User: A tyrosine sits amid the strands that form this site on the target, bacterial large ribosomal subunit protein uL18. How does my minibinder meet it?

Target sequence: MKKHITTDRKIRRKKRVSMNIIGSAEKPRISVYRSTKNVYAQAIDDTTETTVCAVHSKTVPNGKKADESFEVGKKLGTLLKEKNITKAVFDRGPYTYLGRVKRLAEGLREAGIQV

Starting binder: GVKEFERRVNKFVRDLLKKFKREVIEAAKKGKKAVEKVKDDFTDNMIEFHVKGEAIAKAEENPEKKREMYRIILKARRYMTEQEPILLEIYGNQ

Modelled complex:
């Protein structure tokens, strides 16, 4: 019982140190959920705690996972450009940027978003 | 309204985290592949949470209520995102 409480505090502390990425209306934070079946990407304004726009992989051409991530990124970038937003920052948890979201970032750039 | 939306979100979060914890405990007995599948399923549940919650918030015509609904969604997301690695560390590293 007490050992679990101590372990919980250590885990929570490490997690908080890694969560320093903050989005704004002019440069929203890109957050990505990726499973073996789905990709869901959001552009978040942390200053107002609202989602500016979001794209689910079901709404883009269905193909290989790398292709889906690119199309999700491209569609998200198009939605951001419609709102006159040209910059974004990825939510870079310790393990989330490399490989898993590279294609999505390339899609955002293809739509003209500086990431 | 917004209070009812918040109660439903809070119930969903409690239920999902209880389910996740139970599934991680069982999967840990079977090995790392089973735990990864439970993580994968949890991610899909998070996606569904966002899709459904954001659709409701997007449909809200009152802008102050709409923003509050988004805040409720993002606070719940933050809590679940904080809990996932804790539950995996405690129960999934067997």
């Amino acid at each position: 019982m007490k050992k679990h409480i101590t372990t919980d505090r250590k885990i929570r502390r490490k997690k908080r140190v890694s969560m320093n990425i903050i989005g704004s209306a002019e440069k929203p934070r890109i957050s990505v959920y990726r499973s073996t079946k789905n990709v869901y990407a959001q552009a978040i304004d942390d200053t107002t705690e609202t989602t500016v726009c979001a794209v689910h992989s079901k709404t883009v051409p269905n193909g290989k996972k790398a292709d889906e991530s690119f199309e999700v990124g491209k569609k998200l970038g198009t939605l951001l450009k419609e709102k006159n937003i040209t910059k974004a920052v990825f939510d870079r948890g310790p393990y989330t940027y490399l490989g898993r979201v590279k294609r999505l970032a390339e899609g955002l750039r293809e739509a003209g978003i500086q990431v | 309204g917004v209070k009812e939306f918040e109660r439903r979100v809070n119930k969903f979060v409690r239920d999902l985290l209880k389910k996740f914890k139970r599934e991680v405990i069982e999967a840990a007995k079977k090995g790392k592949k089973a735990v990864e599948k439970v993580k994968d399923d949890f991610t899909d549940n998070m996606i569904e949470f966002h899709v459904k919650g954001e659709a409701i918030a997007k449909a809200e015509e009152n802008p102050e209520k709409k923003r509050e609904m988004y805040r409720i969604i993002l606070k719940a997301r933050r809590y679940m995102t904080e809990q996932e690695p804790i539950l995996l560390e405690i129960y999934g590293n067997q």

Advisor: The structures and changes in binding described here all come from computation, not from experiment. That tyrosine is the target's Y33, and T43, M46, I47 and H50 of the binder's second helix gather around it. Earlier in that helix, D40 and D44 hydrogen-bond to the target loop running from S35 to N38. The binder's third helix lays Y70 and L74 against the region around target T50, while its R77 reaches toward target S31, Y33 and Q42. Each round is compared with the template, meaning the best design so far.

User: What does R77F do?

Advisor: Predicted binding is about the same, so the template stays. The arginine hydrogen-bonds to target S31, Y33 and Q42, but lies near the target's positive R29. Phenylalanine rests against target Y40 instead, and the binder shifts. Its M46 and I47 leave target Y33 and its H50 loses the bond there, while its E48 gains a salt bridge to target K58. The gains may offset the losses.

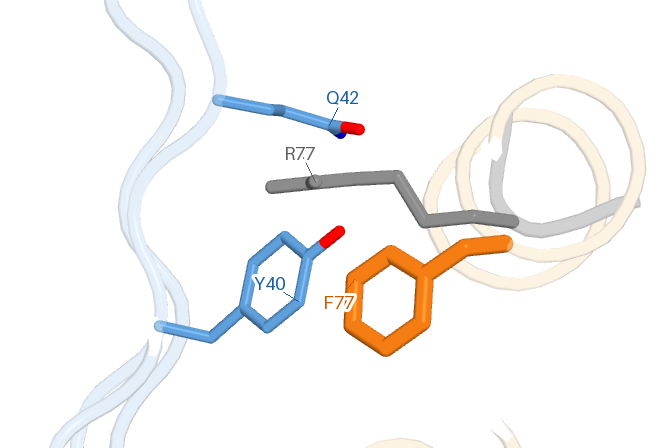
R77F near target Y40 and Q42, with the old binder laid onto the new pose, the old side chain gray, the new one orange and target residues blue. Throughout, dashed lines are the polar contacts of just the one model drawn; the discussion ignores those that don't recur across predictions.

User: And R67S?

Advisor: The model makes this variant less likely to bind, and it is set aside. R67, in the binder's third helix, only grazes target T50, and serine has no lasting contact. So small a change in contacts does not explain the result well.

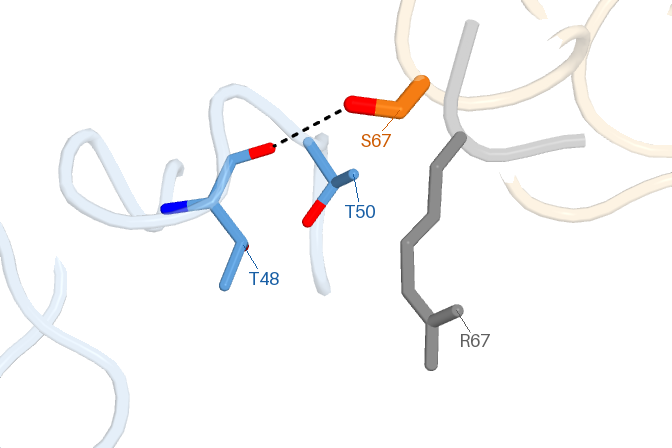
R67S with target T48 and T50.

User: How does D40L fare?

Advisor: Predicted binding is far weaker, so D40 stays. The aspartate nestles against target S35 and T36, hydrogen-bonding to both the backbone and the side chain of T36. With leucine, the binder cannot be placed reliably. Leucine is similar in size but cannot accept hydrogen bonds, which suggests that this loop needs a polar partner.

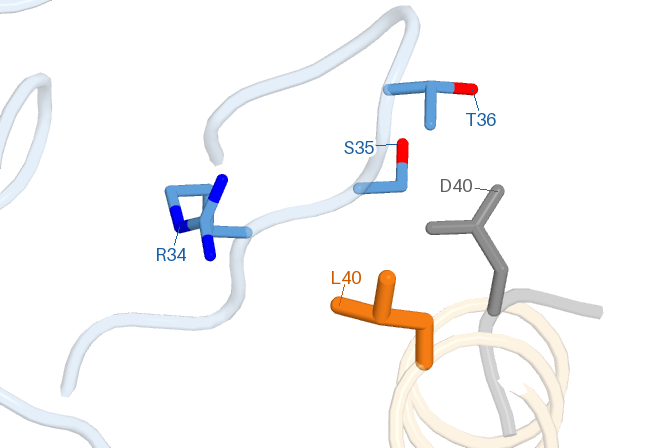
D40L beside target R34, S35 and T36.

User: What about Y70H?

Advisor: It weakens predicted binding and is not kept. The tyrosine, on the binder's third helix, spans target T50 and T51, whereas the smaller histidine reaches only T50. Binder T81 gains a hydrogen bond to target Y33, but binder R78 comes near the like-charged target R29. Reduced coverage and repulsion could both contribute.

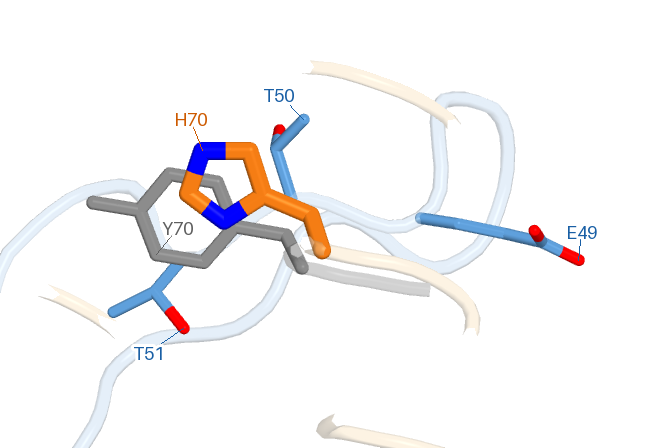
Y70H with target E49, T50 and T51.

User: What happens with E82A?

Advisor: Predicted binding is stronger, and this variant becomes the template. The glutamate, on the third helix, lies against target K15, while alanine makes no persistent contact. The contacts do not account for the gain. Alanine favors helices, which might help, but that is only an inference.

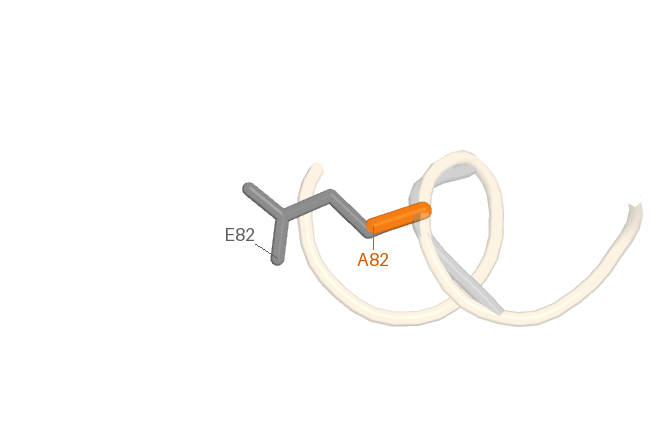
E82A, with the old binder laid onto the new pose and no target residue close enough to draw.

User: What does T81R do on that template?

Advisor: By the model, the design is more likely to bind, so T81R is carried forward with E82A. Threonine only brushes target Y33. Arginine extends from the third helix to lie along that ring and hydrogen-bond to target S31 and the backbone of V32, while binder R77 loses its contact with the ring. A long side chain tipped with hydrogen-bond donors appears to reach partners on the strand that threonine cannot.

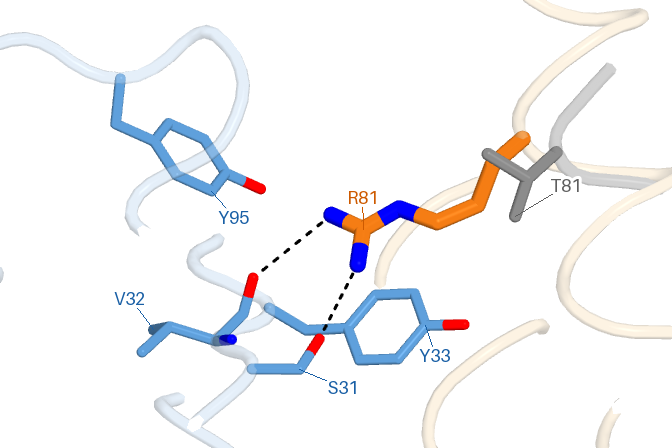
T81R with target S31, V32, Y33 and Y95.

User: And I86R?

Advisor: Modelled binding is essentially unchanged, as is the template. Binder I86 touches target I11 in the starting design, but has no stable contact in the current template. Arginine finds none either, which probably explains why such different side chains are tolerated.

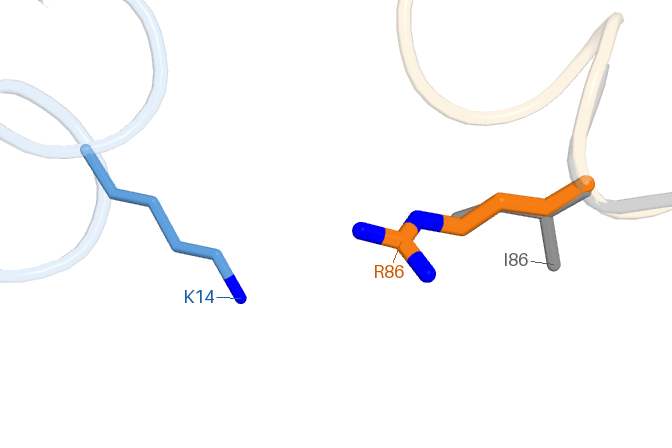
I86R near target K14, with the old binder laid onto the new pose.

User: How does the round with D44Q go?

Advisor: The variant is predicted to bind far more weakly, and D44 is retained. Both side chains hydrogen-bond to target S35 and N38, and glutamine also presses against S35. Elsewhere, binder R77 trades its bond to target Q42 for one to Y33. These modest changes leave the large loss unexplained, though the loop may prefer aspartate's shorter reach or negative charge.

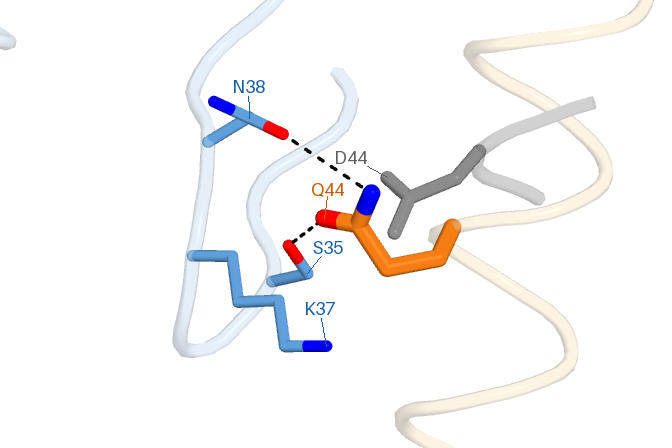
D44Q beside target S35, K37 and N38.

User: What about D40Q?

Advisor: The model finds it much less likely to bind, so the template stands. Aspartate fits against target S35 and bonds to T36, but the glutamine variant has no trustworthy pose to compare. Taken with leucine, this suggests that polarity alone is not enough, and that short length, negative charge or both matter here.

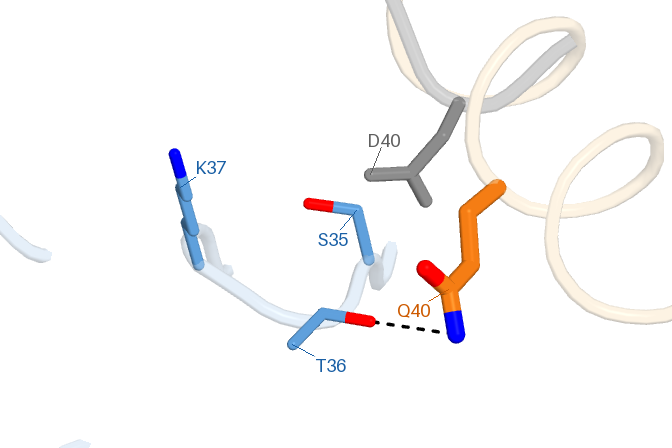
D40Q with target S35, T36 and K37.

User: What comes of H50M?

Advisor: Computed binding is weaker, and the histidine stays. From the second helix, it touches target Y33, Y40 and Q42 and hydrogen-bonds to Y33 and Q42. Methionine still meets both tyrosines but loses those bonds. New ones from binder E54 to target T51 and from binder R77 to target Y33 apparently do not compensate, so this position seems to need polar contacts as well as packing.

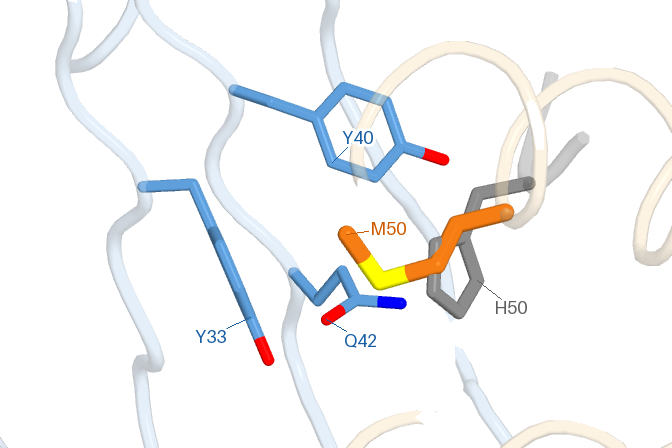
H50M among target Y33, Y40 and Q42.

User: And R77E?

Advisor: Predicted binding weakens sharply, and the substitution is dropped. In this template, the arginine bonds to target S31 and Q42 while sitting near R29. Glutamate instead touches and hydrogen-bonds to target Y33, and binder R78 now lies near target R29. Like charges therefore still meet, and partly burying a carboxylate beside the ring may carry a further cost.

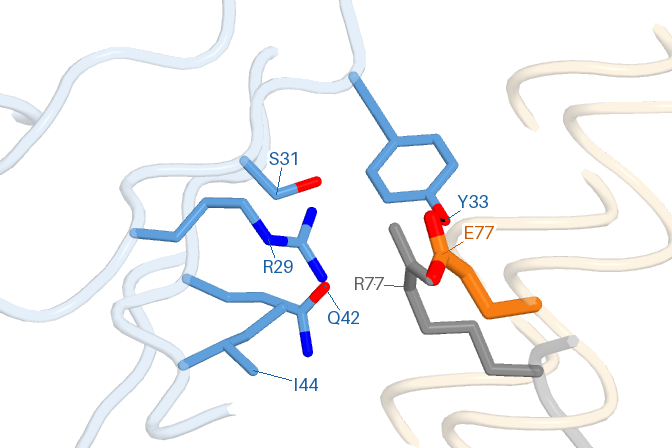
R77E with target R29, S31, Y33, Q42 and I44.

User: What does D40L do now that the template carries E82A/T81R?

Advisor: Once again the design is far less likely to bind, by the model, and D40 remains. Aspartate's hydrogen bonds to target T36 are unavailable to leucine, and no dependable pose emerges. The gains on the third helix do not seem to replace this anchor on the second.

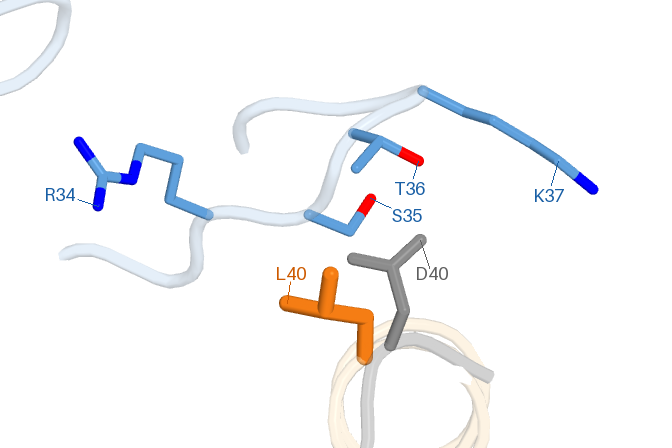
D40L near target R34, S35, T36 and K37, with the variant laid onto the earlier design's pose.

User: How about Y70K?

Advisor: Predicted binding holds level, so the template keeps its tyrosine. Lysine maintains contact with target T50 but not T51, and binder E54 loses its hydrogen bonds to target Y40 and Q42. Histidine also keeps only T50 yet fares worse, so coverage alone cannot be the explanation. Lysine's positive charge might compensate, given the nearby target E49, although no salt bridge is predicted.

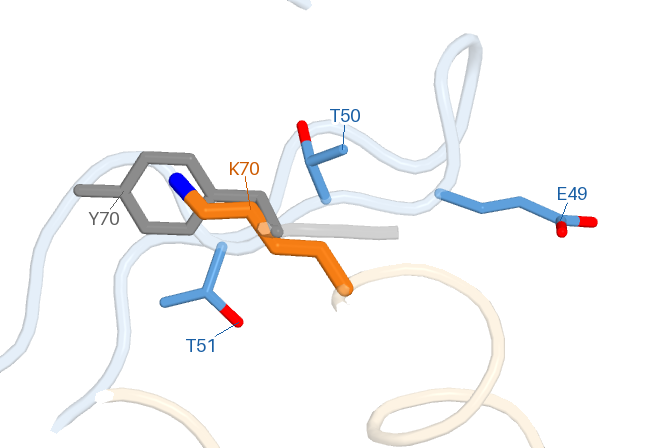
Y70K with target E49, T50 and T51.

User: And Y70S, at the same position?

Advisor: With serine, modelled binding is weaker, and the template is unchanged. Where tyrosine rests on target T50 and T51, serine only skims them and E49. Binder H50 also loses its hold on target Q42, and binder E54 its bond to target Y40. Since tyrosine and lysine both outdo histidine and serine, reach may be what this position needs.

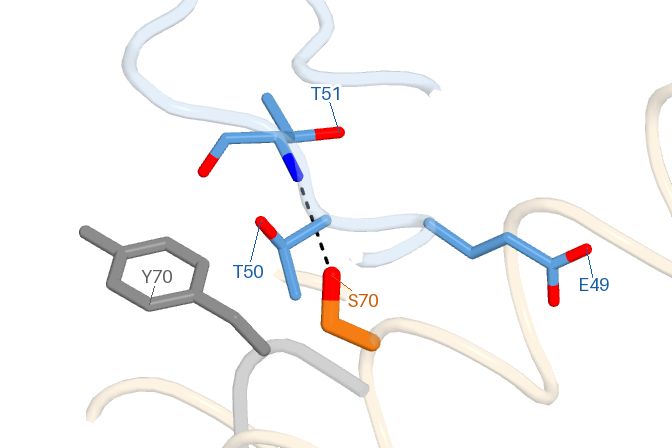
Y70S beside target E49, T50 and T51.

User: What does R77G do?

Advisor: It strengthens predicted binding and joins E82A/T81R in the template. Glycine gives up the arginine's hydrogen bonds to target S31 and Q42 and makes only glancing contact with Y33, but it removes a positive charge near target R29. With binder R81 already bonding to target S31, R77 may cost more than it contributes. Phenylalanine, on the starting design, and glutamate also remove that charge without a gain, so freeing space may matter too.

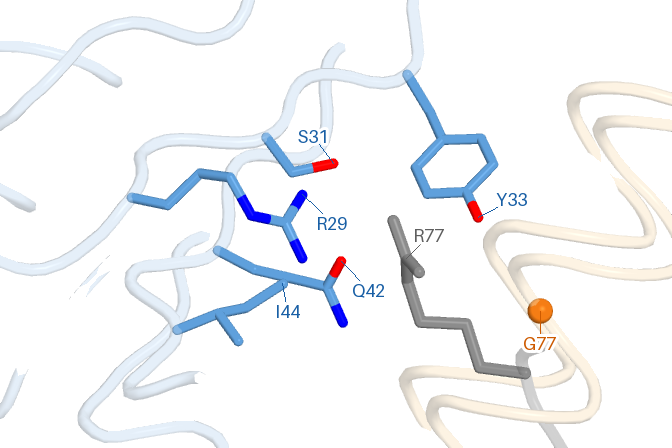
R77G with target R29, S31, Y33, Q42 and I44.

User: And R67Q?

Advisor: The design is about as likely to bind, by the model, so R67 stays. The arginine now rests against target T50. Glutamine preserves that contact and adds a hydrogen bond to the backbone of target T48, with no evident benefit. Alongside serine's result, this hints that length matters more than charge here.

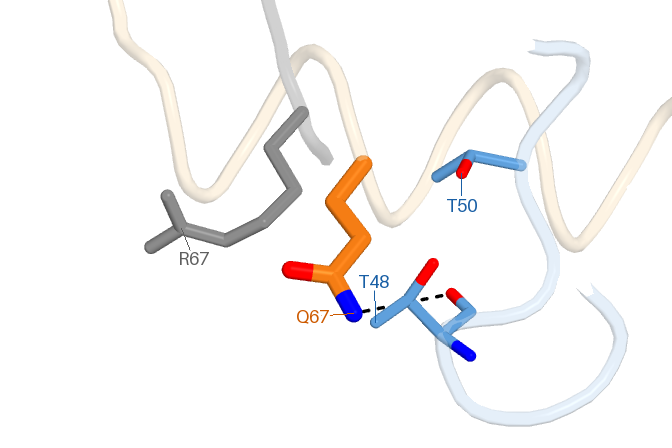
R67Q with target T48 and T50.

User: Which design is best overall?

Advisor: It is the one carrying R77G/T81R/E82A. Its predicted binding is far stronger than that of the starting design, and its interface is modelled with confidence.

Final binder: GVKEFERRVNKFVRDLLKKFKREVIEAAKKGKKAVEKVKDDFTDNMIEFHVKGEAIAKAEENPEKKREMYRIILKAGRYMRAQEPILLEIYGNQ

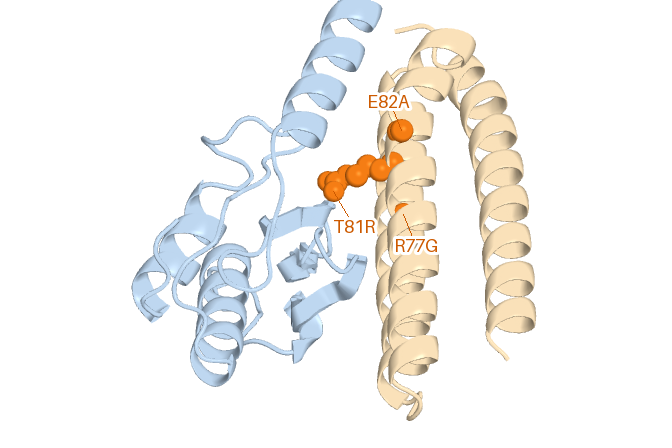
The whole final complex, with the target pale blue, the binder pale orange and the substitutions R77G/T81R/E82A marked by orange spheres.

User: What does this target want from a binder?

Advisor: The predictions favor aspartates at binder positions 40 and 44, facing the target loop from S35 to N38. Over target Y33 and Y40, they favor a residue like binder H50 that can both pack and hydrogen-bond. Binder T43, M46, I47, V51 and E54 complete that patch, and L74 meets target I44, E49 and T50, though no substitution tests these positions.

On the third helix, the predictions favor arginine at 81, which in the final design bonds to target S31, Y95 and the backbone of V32 while lying against Y33 and P94. With it go glycine at 77 and alanine at 82. Long side chains suit the positions facing target T50: tyrosine or lysine at 70, and arginine or glutamine at 67.

Above all, the predictions argue against leucine or glutamine at binder position 40, glutamine at 44 and glutamate at 77. Methionine at 50, serine at 67, and histidine or serine at 70 carry smaller but clear predicted costs.